Engineer: How does a small helical binder grip a site where exposed strand backbone and leucine side chains lie close to charged arginines? The target is a probable chorismate pyruvate-lyase from Pseudomonadota.

Its sequence is: MNAAQLSDWHPAPSSISPRARGWLQNRGSLTQLIQRRCCSEFSVKPVFQSLATVCDDELAVMNLRRDELALVREVYLYCGETPVVFAHSVVARKHLRGAWRSLIGLGNKSLGTVLFTNPVVKRTPLRFKKLTAAHPLFSRACRKLRVQPGNLWARRSLFTLHGQSILVTEVFLPSILELA

The starting 63-residue minibinder is: NEEEEREITEELRELIEAGFLVNKENGEYMVDELRRVGEIDEDFYNRLMRLVSELYAEIARRQ

Predicted complex (target, then binder):
């Protein structure tokens, strides 16, 4: 196993509790799963949405050059006042005027609601990574946490419509394990 | 050139008016990034920053 493989996203998470596995490996709508388990009000809070460069481990899968700008949307999913997921989405700039134009109008809606209501959208298998402070998404995900954990599990997959993809990465925050 | 500048201006306007850029700070972030990666020069950067300010001020007045 080489350094590149240690930095890669993996087909399954390792050494996790059954409860964490139930969240990470659920292939359905994460938004709907949270809503079923949240005893308070579910909400989506966008915290960043602009053109930006992407994480190094997103370049190849999105076919982007290092300095190529892409659309980046980051939101927290809340149960009541508690953030449970940090979501990070990437779309190639040229595709905002194509298949993913609907992202312009999302506002406070979760991306999962849009993605799981369109039967033409295809999804790749989930891939998983344990994030530490070495990964740029770790510090971004931790901004709403009072206590910073040592690591956070993340999952990602591509959603493709008419040959145009959006990469969705979901970072699971510690509080998600406290839901019903 | 003028065509490229027009296209970028309209892209920025569309993203702001559709509410895609969450707030003025994210609008400014886009213009900063365009400058940092070399898509726009300093004069155009200044014009786009003024446009961001004008558009968000107009949005605030409509609320």
């Amino acid at each position: 196993m080489n350094a590149a493989q240690l930095s890669d996203w993996h087909p399954a998470p390792s050494s996790i509790s059954p409860r964490a596995r139930g969240w990470l490996q659920n292939r359905g709508s994460l938004t709907q799963l949270i809503q079923r388990r949240c005893c308070s009000e579910f909400s989506v809070k966008p915290v960043f949405q602009s053109l930006a460069t992407v994480c190094d481990d997103e370049l190849a899968v999105m076919n982007l050059r290092r300095d190529e700008l892409a659309l980046v949307r980051e939101v927290y999913l809340y149960c009541g006042e508690t953030p449970v997921v940090f979501a990070h989405s990437v779309v190639a700039r040229k595709h905002l005027r194509g298949a993913w134009r609907s992202l312009i109008g999302l506002g406070n809606k979760s991306l999962g609601t849009v993605l799981f209501t369109n039967p033409v959208v295809k999804r790749t298998p989930l891939r998983f990574k344990k994030l530490t402070a070495a990964h740029p998404l770790f510090s971004r995900a931790c901004r709403k946490l009072r206590v910073q954990p040592g690591n956070l599990w993340a999952r990602r997959s591509l959603f493709t419509l008419h040959g145009q993809s959006i990469l969705v990465t979901e970072v699971f925050l510690p509080s998600i394990l406290e839901l019903a | 050139n003028e065509e490229e500048e027009r296209e970028i201006t309209e892209e920025l306007r569309e993203l702001i008016e559709a509410g895609f850029l969450v707030n003025k700070e994210n609008g400014e972030y886009m213009v900063d990034e365009l400058r940092r990666v070399g898509e726009i020069d300093e004069d155009f950067y200044n014009r786009l920053m003024r446009l961001v300010s004008e558009l968000y001020a107009e949005i605030a007045r409509r609320q």

Analyst: It has to cover nonpolar surface while compensating any polar groups that lose their water. All structures and binding effects here are predicted, not measured.

Engineer: What does Glu33Gln do in the binder's second helix?

Analyst: It is predicted to be helpful, and this mutant becomes the template, the design that further mutations build on. Both side chains rest against target Leu69, so the gain may come from placing a neutral amide, instead of a charge, beside a leucine.

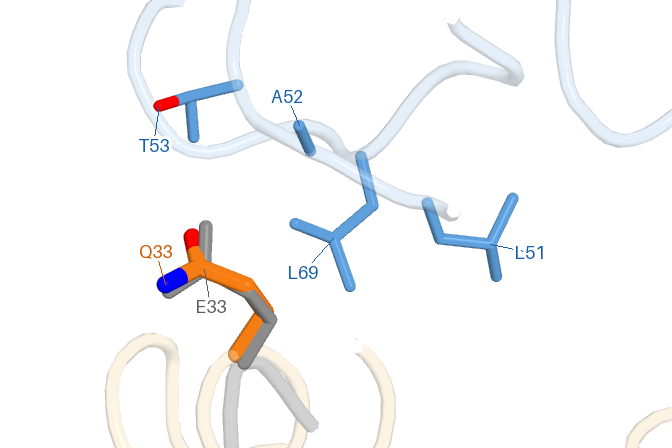
Glu33Gln is shown with the old side chain gray, the new one orange, and target Leu51, Ala52, Thr53 and Leu69 blue. Throughout, dashed lines are the polar contacts of just the one model drawn; the text goes by what most predictions agree on, which may be fewer bonds.

Engineer: And Glu39Asn, in the loop after that helix?

Analyst: That is predicted to be harmful, so Glu39 stays. Its salt bridge to target Arg93 disappears, and the shorter, uncharged asparagine finds no lasting partner.

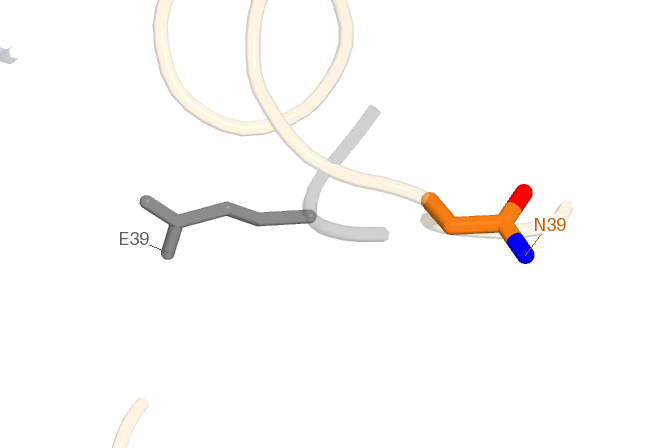
Glu39Asn is shown with the old binder laid onto the new pose.

Engineer: What about Ala18Lys in the first helix?

Analyst: The prediction is harmless but no better, and the template keeps alanine. Ala18 grazes target Ile104 and Gly105, while lysine lies against Ile104. Binder Leu15 loses Ile104, and binder Phe20 trades target Ser50 for Leu103, so the changes may cancel.

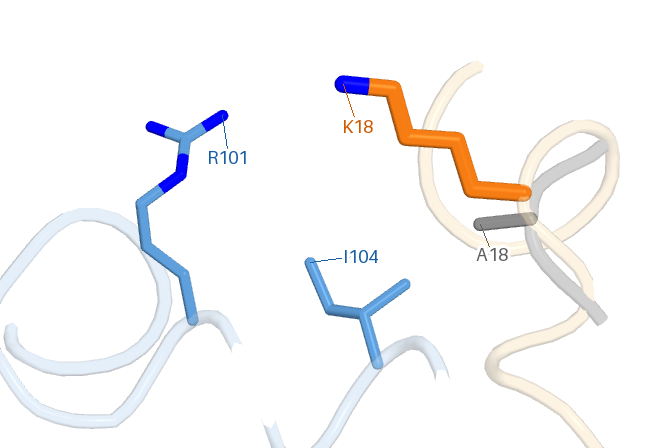
Ala18Lys appears with target Arg101 and Ile104.

Engineer: How does Leu15Phe fare in the same helix?

Analyst: It is predicted to be helpful and joins the template. Leucine touches target Leu96 and Ile104, whereas phenylalanine reaches Leu51 and Leu96, plausibly filling the nonpolar space between strand and helix better. Binder Glu14 also gains a salt bridge to target Arg101, Val22 meets target Phe48, and Phe20 exchanges target Ser50 for Leu103.

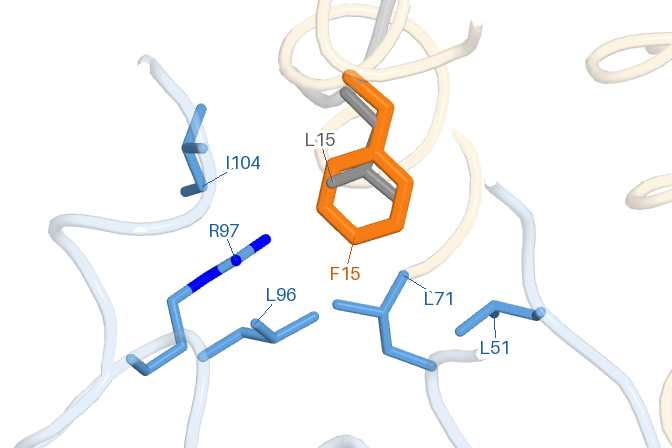
Leu15Phe is drawn among target Leu51, Leu71, Leu96, Arg97 and Ile104.

Engineer: What happens with Glu11Gln, one turn earlier?

Analyst: This mutation is predicted to be harmful and is dropped. The salt bridge to target Arg93 becomes a hydrogen bond. Since the two side chains are similar in size, charge is probably what matters.

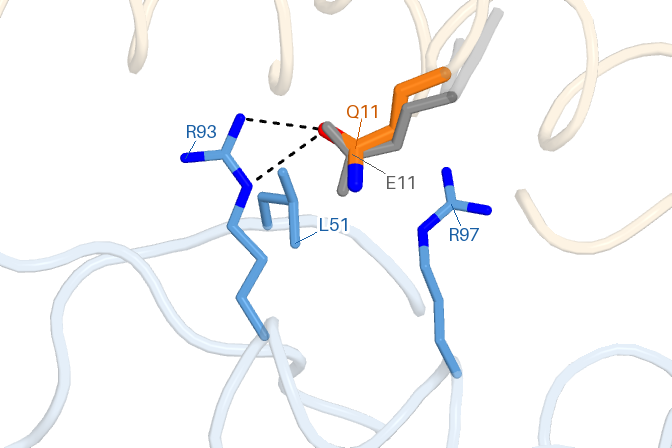
Glu11Gln is shown with target Leu51, Arg93 and Arg97.

Engineer: And Glu4Lys, near the binder's amino terminus?

Analyst: It is predicted to be harmless, with no gain, so the template stands. Neither residue keeps hold of the target, which likely explains why reversing the charge matters so little.

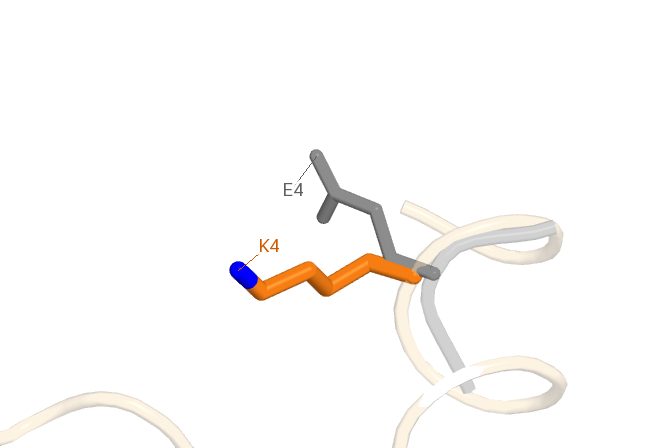
Glu4Lys is shown with no target residue near enough to draw.

Engineer: What does Phe15Ala do?

Analyst: It is predicted to be very harmful, and Phe15 stays. Alanine loses the ring's contacts with target Leu51 and Leu96, and binder Phe20 loses target Leu103. A methyl group presumably leaves that space unfilled.

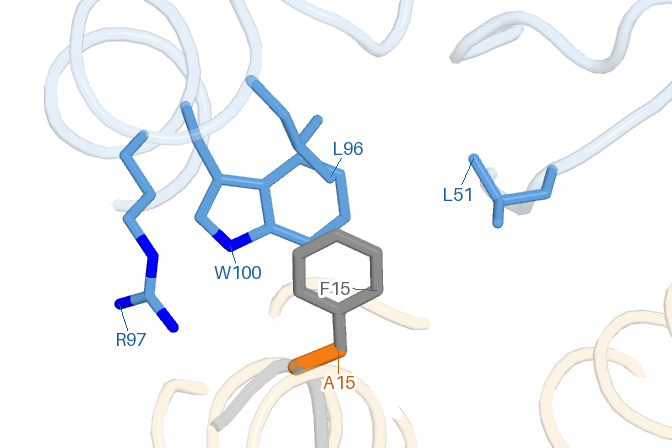
Phe15Ala appears with target Leu51, Leu96, Arg97 and Trp100.

Engineer: How about Glu14Gln, next door?

Analyst: The predicted effect is neutral, and the mutation is not kept. Salt bridges to target Arg97 and Arg101 give way to a glancing touch on Ile104. Perhaps those bridges are exposed enough that water competes well for the charges.

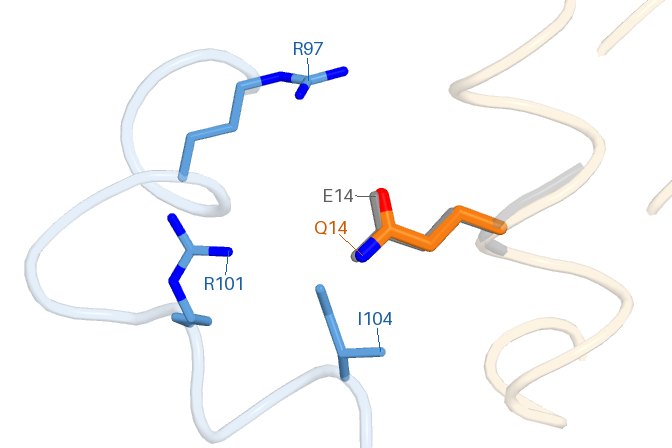
Glu14Gln is drawn with target Arg97, Arg101 and Ile104.

Engineer: What comes of Glu11Tyr?

Analyst: The mutation is predicted to be very harmful, so Glu11 remains. Tyrosine leans on target Arg97 but gives up the Arg93 salt bridge. Both replacements here remove the charge; tyrosine may cost more because it is bulky and also lacks glutamine's hydrogen bond to Arg93.

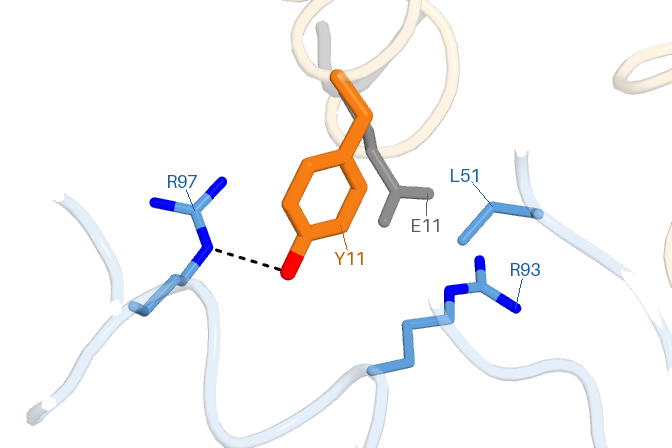
Glu11Tyr is shown beside target Leu51, Arg93 and Arg97.

Engineer: And Tyr29Phe in the second helix?

Analyst: It is predicted to be harmless, without earning a place in the template. Either ring sits against target Phe48 and Ala52, suggesting that the hydroxyl adds little.

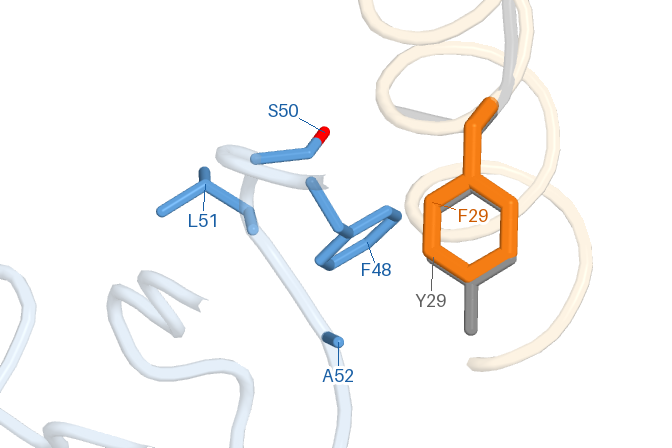
Tyr29Phe appears with target Phe48, Ser50, Leu51 and Ala52.

Engineer: What about Arg36Lys, farther along that helix?

Analyst: Predicted binding is essentially unchanged, and arginine stays. Its hydrogen bond to target Thr53 is lost, and lysine makes no persistent contact, so that bond seems dispensable.

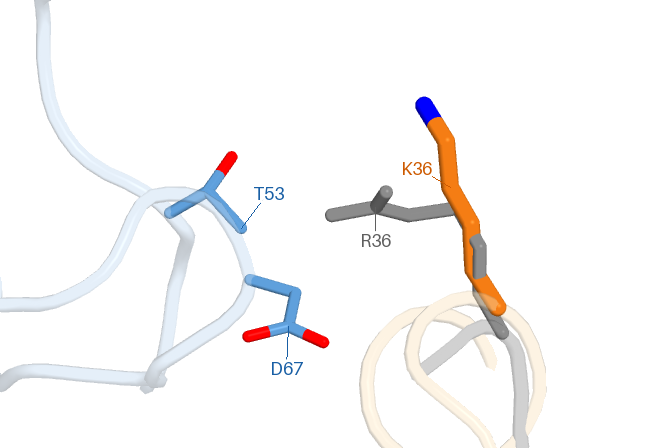
Arg36Lys is drawn with target Thr53 and Asp67.

Engineer: How does Met30Ser fare, also in the second helix?

Analyst: It is predicted to be very harmful and is discarded. Met30 lies against target Leu51 and has a backbone hydrogen bond with Ser50. The mutant cannot be placed reliably on the target, so its contacts are unknown. Small, polar serine may simply be unable to replace methionine's nonpolar reach.

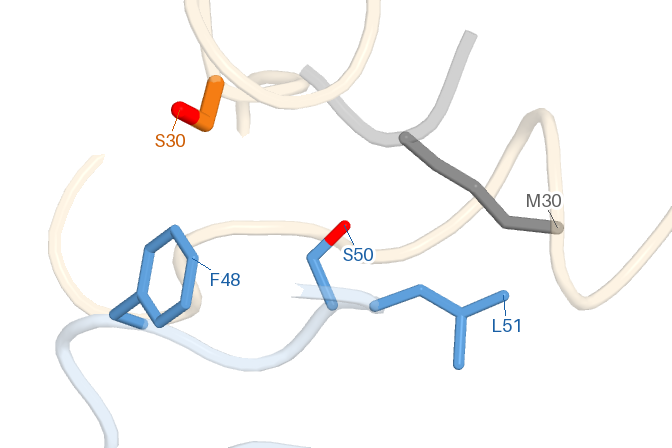
Met30Ser is laid onto the earlier design's pose, with target Phe48, Ser50 and Leu51.

Engineer: What does Arg36Ala do?

Analyst: This one is predicted to be harmless, though no improvement, and the template is unchanged. The bond to target Thr53 goes again, while binder Gln33 picks up target Ala52. Together with the lysine mutant, this suggests that position 36 needs neither length nor charge.

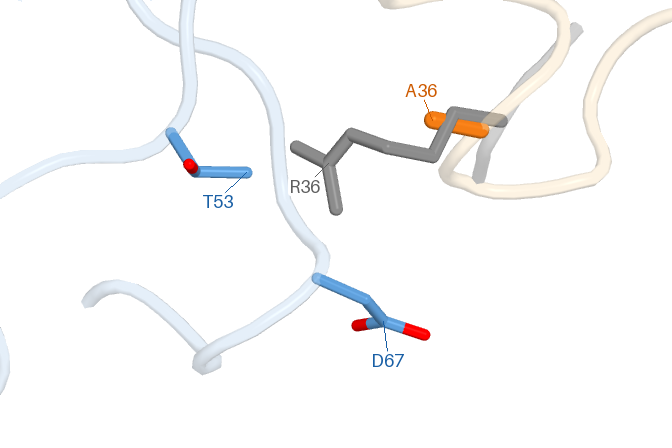
Arg36Ala is shown with target Thr53 and Asp67.

Engineer: And Leu21Phe, in the loop between the first two helices?

Analyst: It is predicted to be helpful and is carried forward. Both residues contact target Ser50, but their neighbours shift: binder Val22 gains target Val47, and Phe20 gains target Ser50 while losing Leu103. The larger ring may seat the loop better along the strand.

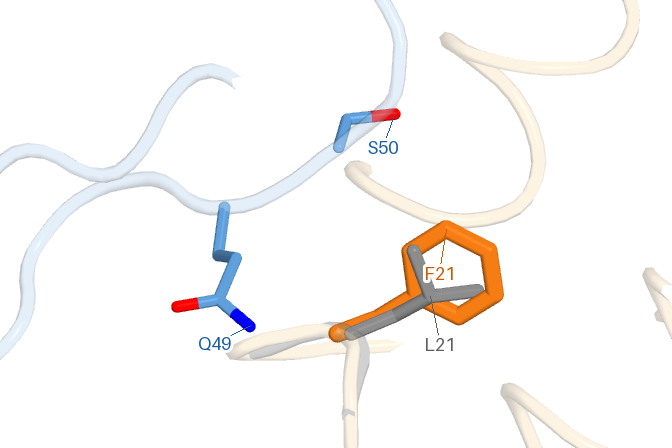
Leu21Phe appears beside target Gln49 and Ser50.

Engineer: What happens with Phe15Ile?

Analyst: That is predicted to be very harmful, so phenylalanine is retained. In this template the ring touches target Leu51 and Ile104, and isoleucine holds neither. Binder Glu11 also loses its bridge to target Arg93, and Phe20 loses target Ser50 and Leu96. Since leucine makes contacts here and alanine does not, reach and shape seem to matter, and isoleucine's branch near the backbone may fit poorly.

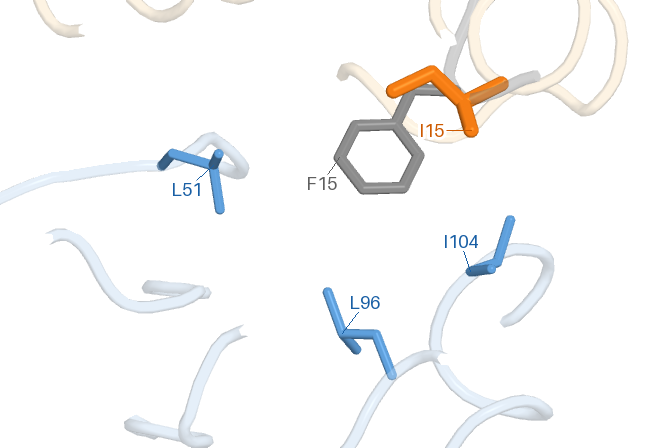
Phe15Ile is drawn with target Leu51, Leu96 and Ile104.

Engineer: How about Asn26Asp, early in the second helix?

Analyst: It is predicted to be harmless, with no advantage, and Asn26 stays. Both residues lie against target Phe48 and Gln49, hydrogen-bond to the Gln49 backbone and keep a backbone hydrogen bond with Ser50. Their similar shape apparently suffices.

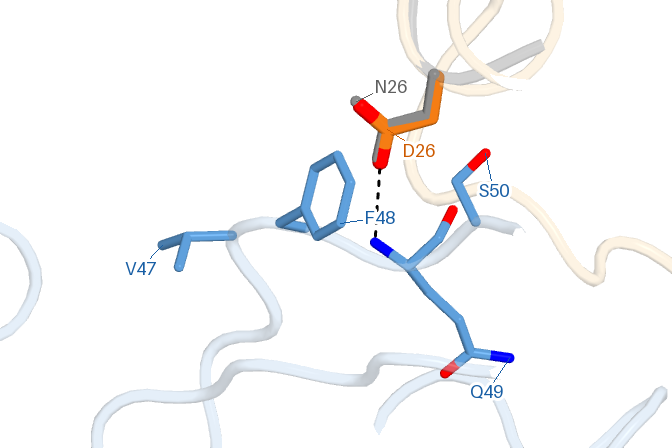
Asn26Asp is shown with target Val47, Phe48, Gln49 and Ser50.

Engineer: Which design is best overall?

Analyst: The Leu15Phe/Leu21Phe/Glu33Gln mutant, which is predicted to bind far better than the starting design and has a confidently modelled interface.

Its sequence is: NEEEEREITEELREFIEAGFFVNKENGEYMVDQLRRVGEIDEDFYNRLMRLVSELYAEIARRQ

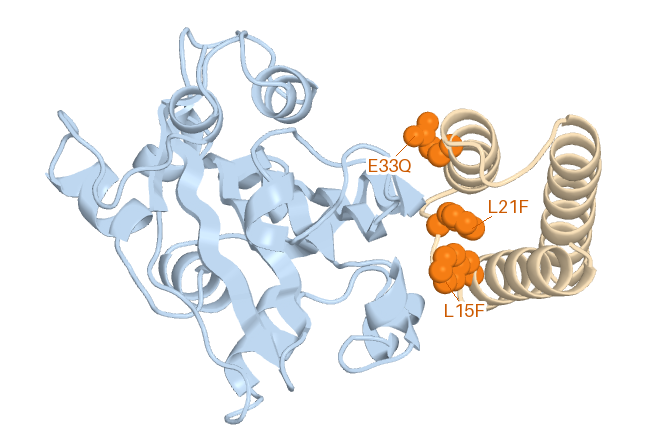
The final complex is shown with the target pale blue, the binder pale orange, and the Leu15Phe/Leu21Phe/Glu33Gln side chains as orange spheres.

Engineer: So what does this target want from a binder?

Analyst: The predictions favor large nonpolar side chains around target Leu51, supplied by binder Phe15 and Met30. They favor glutamates at binder positions 11 and 39 to pair with target Arg93, and neutral glutamine over glutamate at 33, beside target Leu69. Along the target strand, they prefer phenylalanine to leucine at binder position 21. Binder Phe20 and Val22 also line that strand, though no mutation tests them.

Binder positions 4, 14, 18, 26, 29 and 36 tolerate the replacements tried, so not every salt bridge or hydrogen bond appears essential. The predictions argue against alanine or isoleucine at 15, a small polar residue at 30, and removing either charge that faces target Arg93.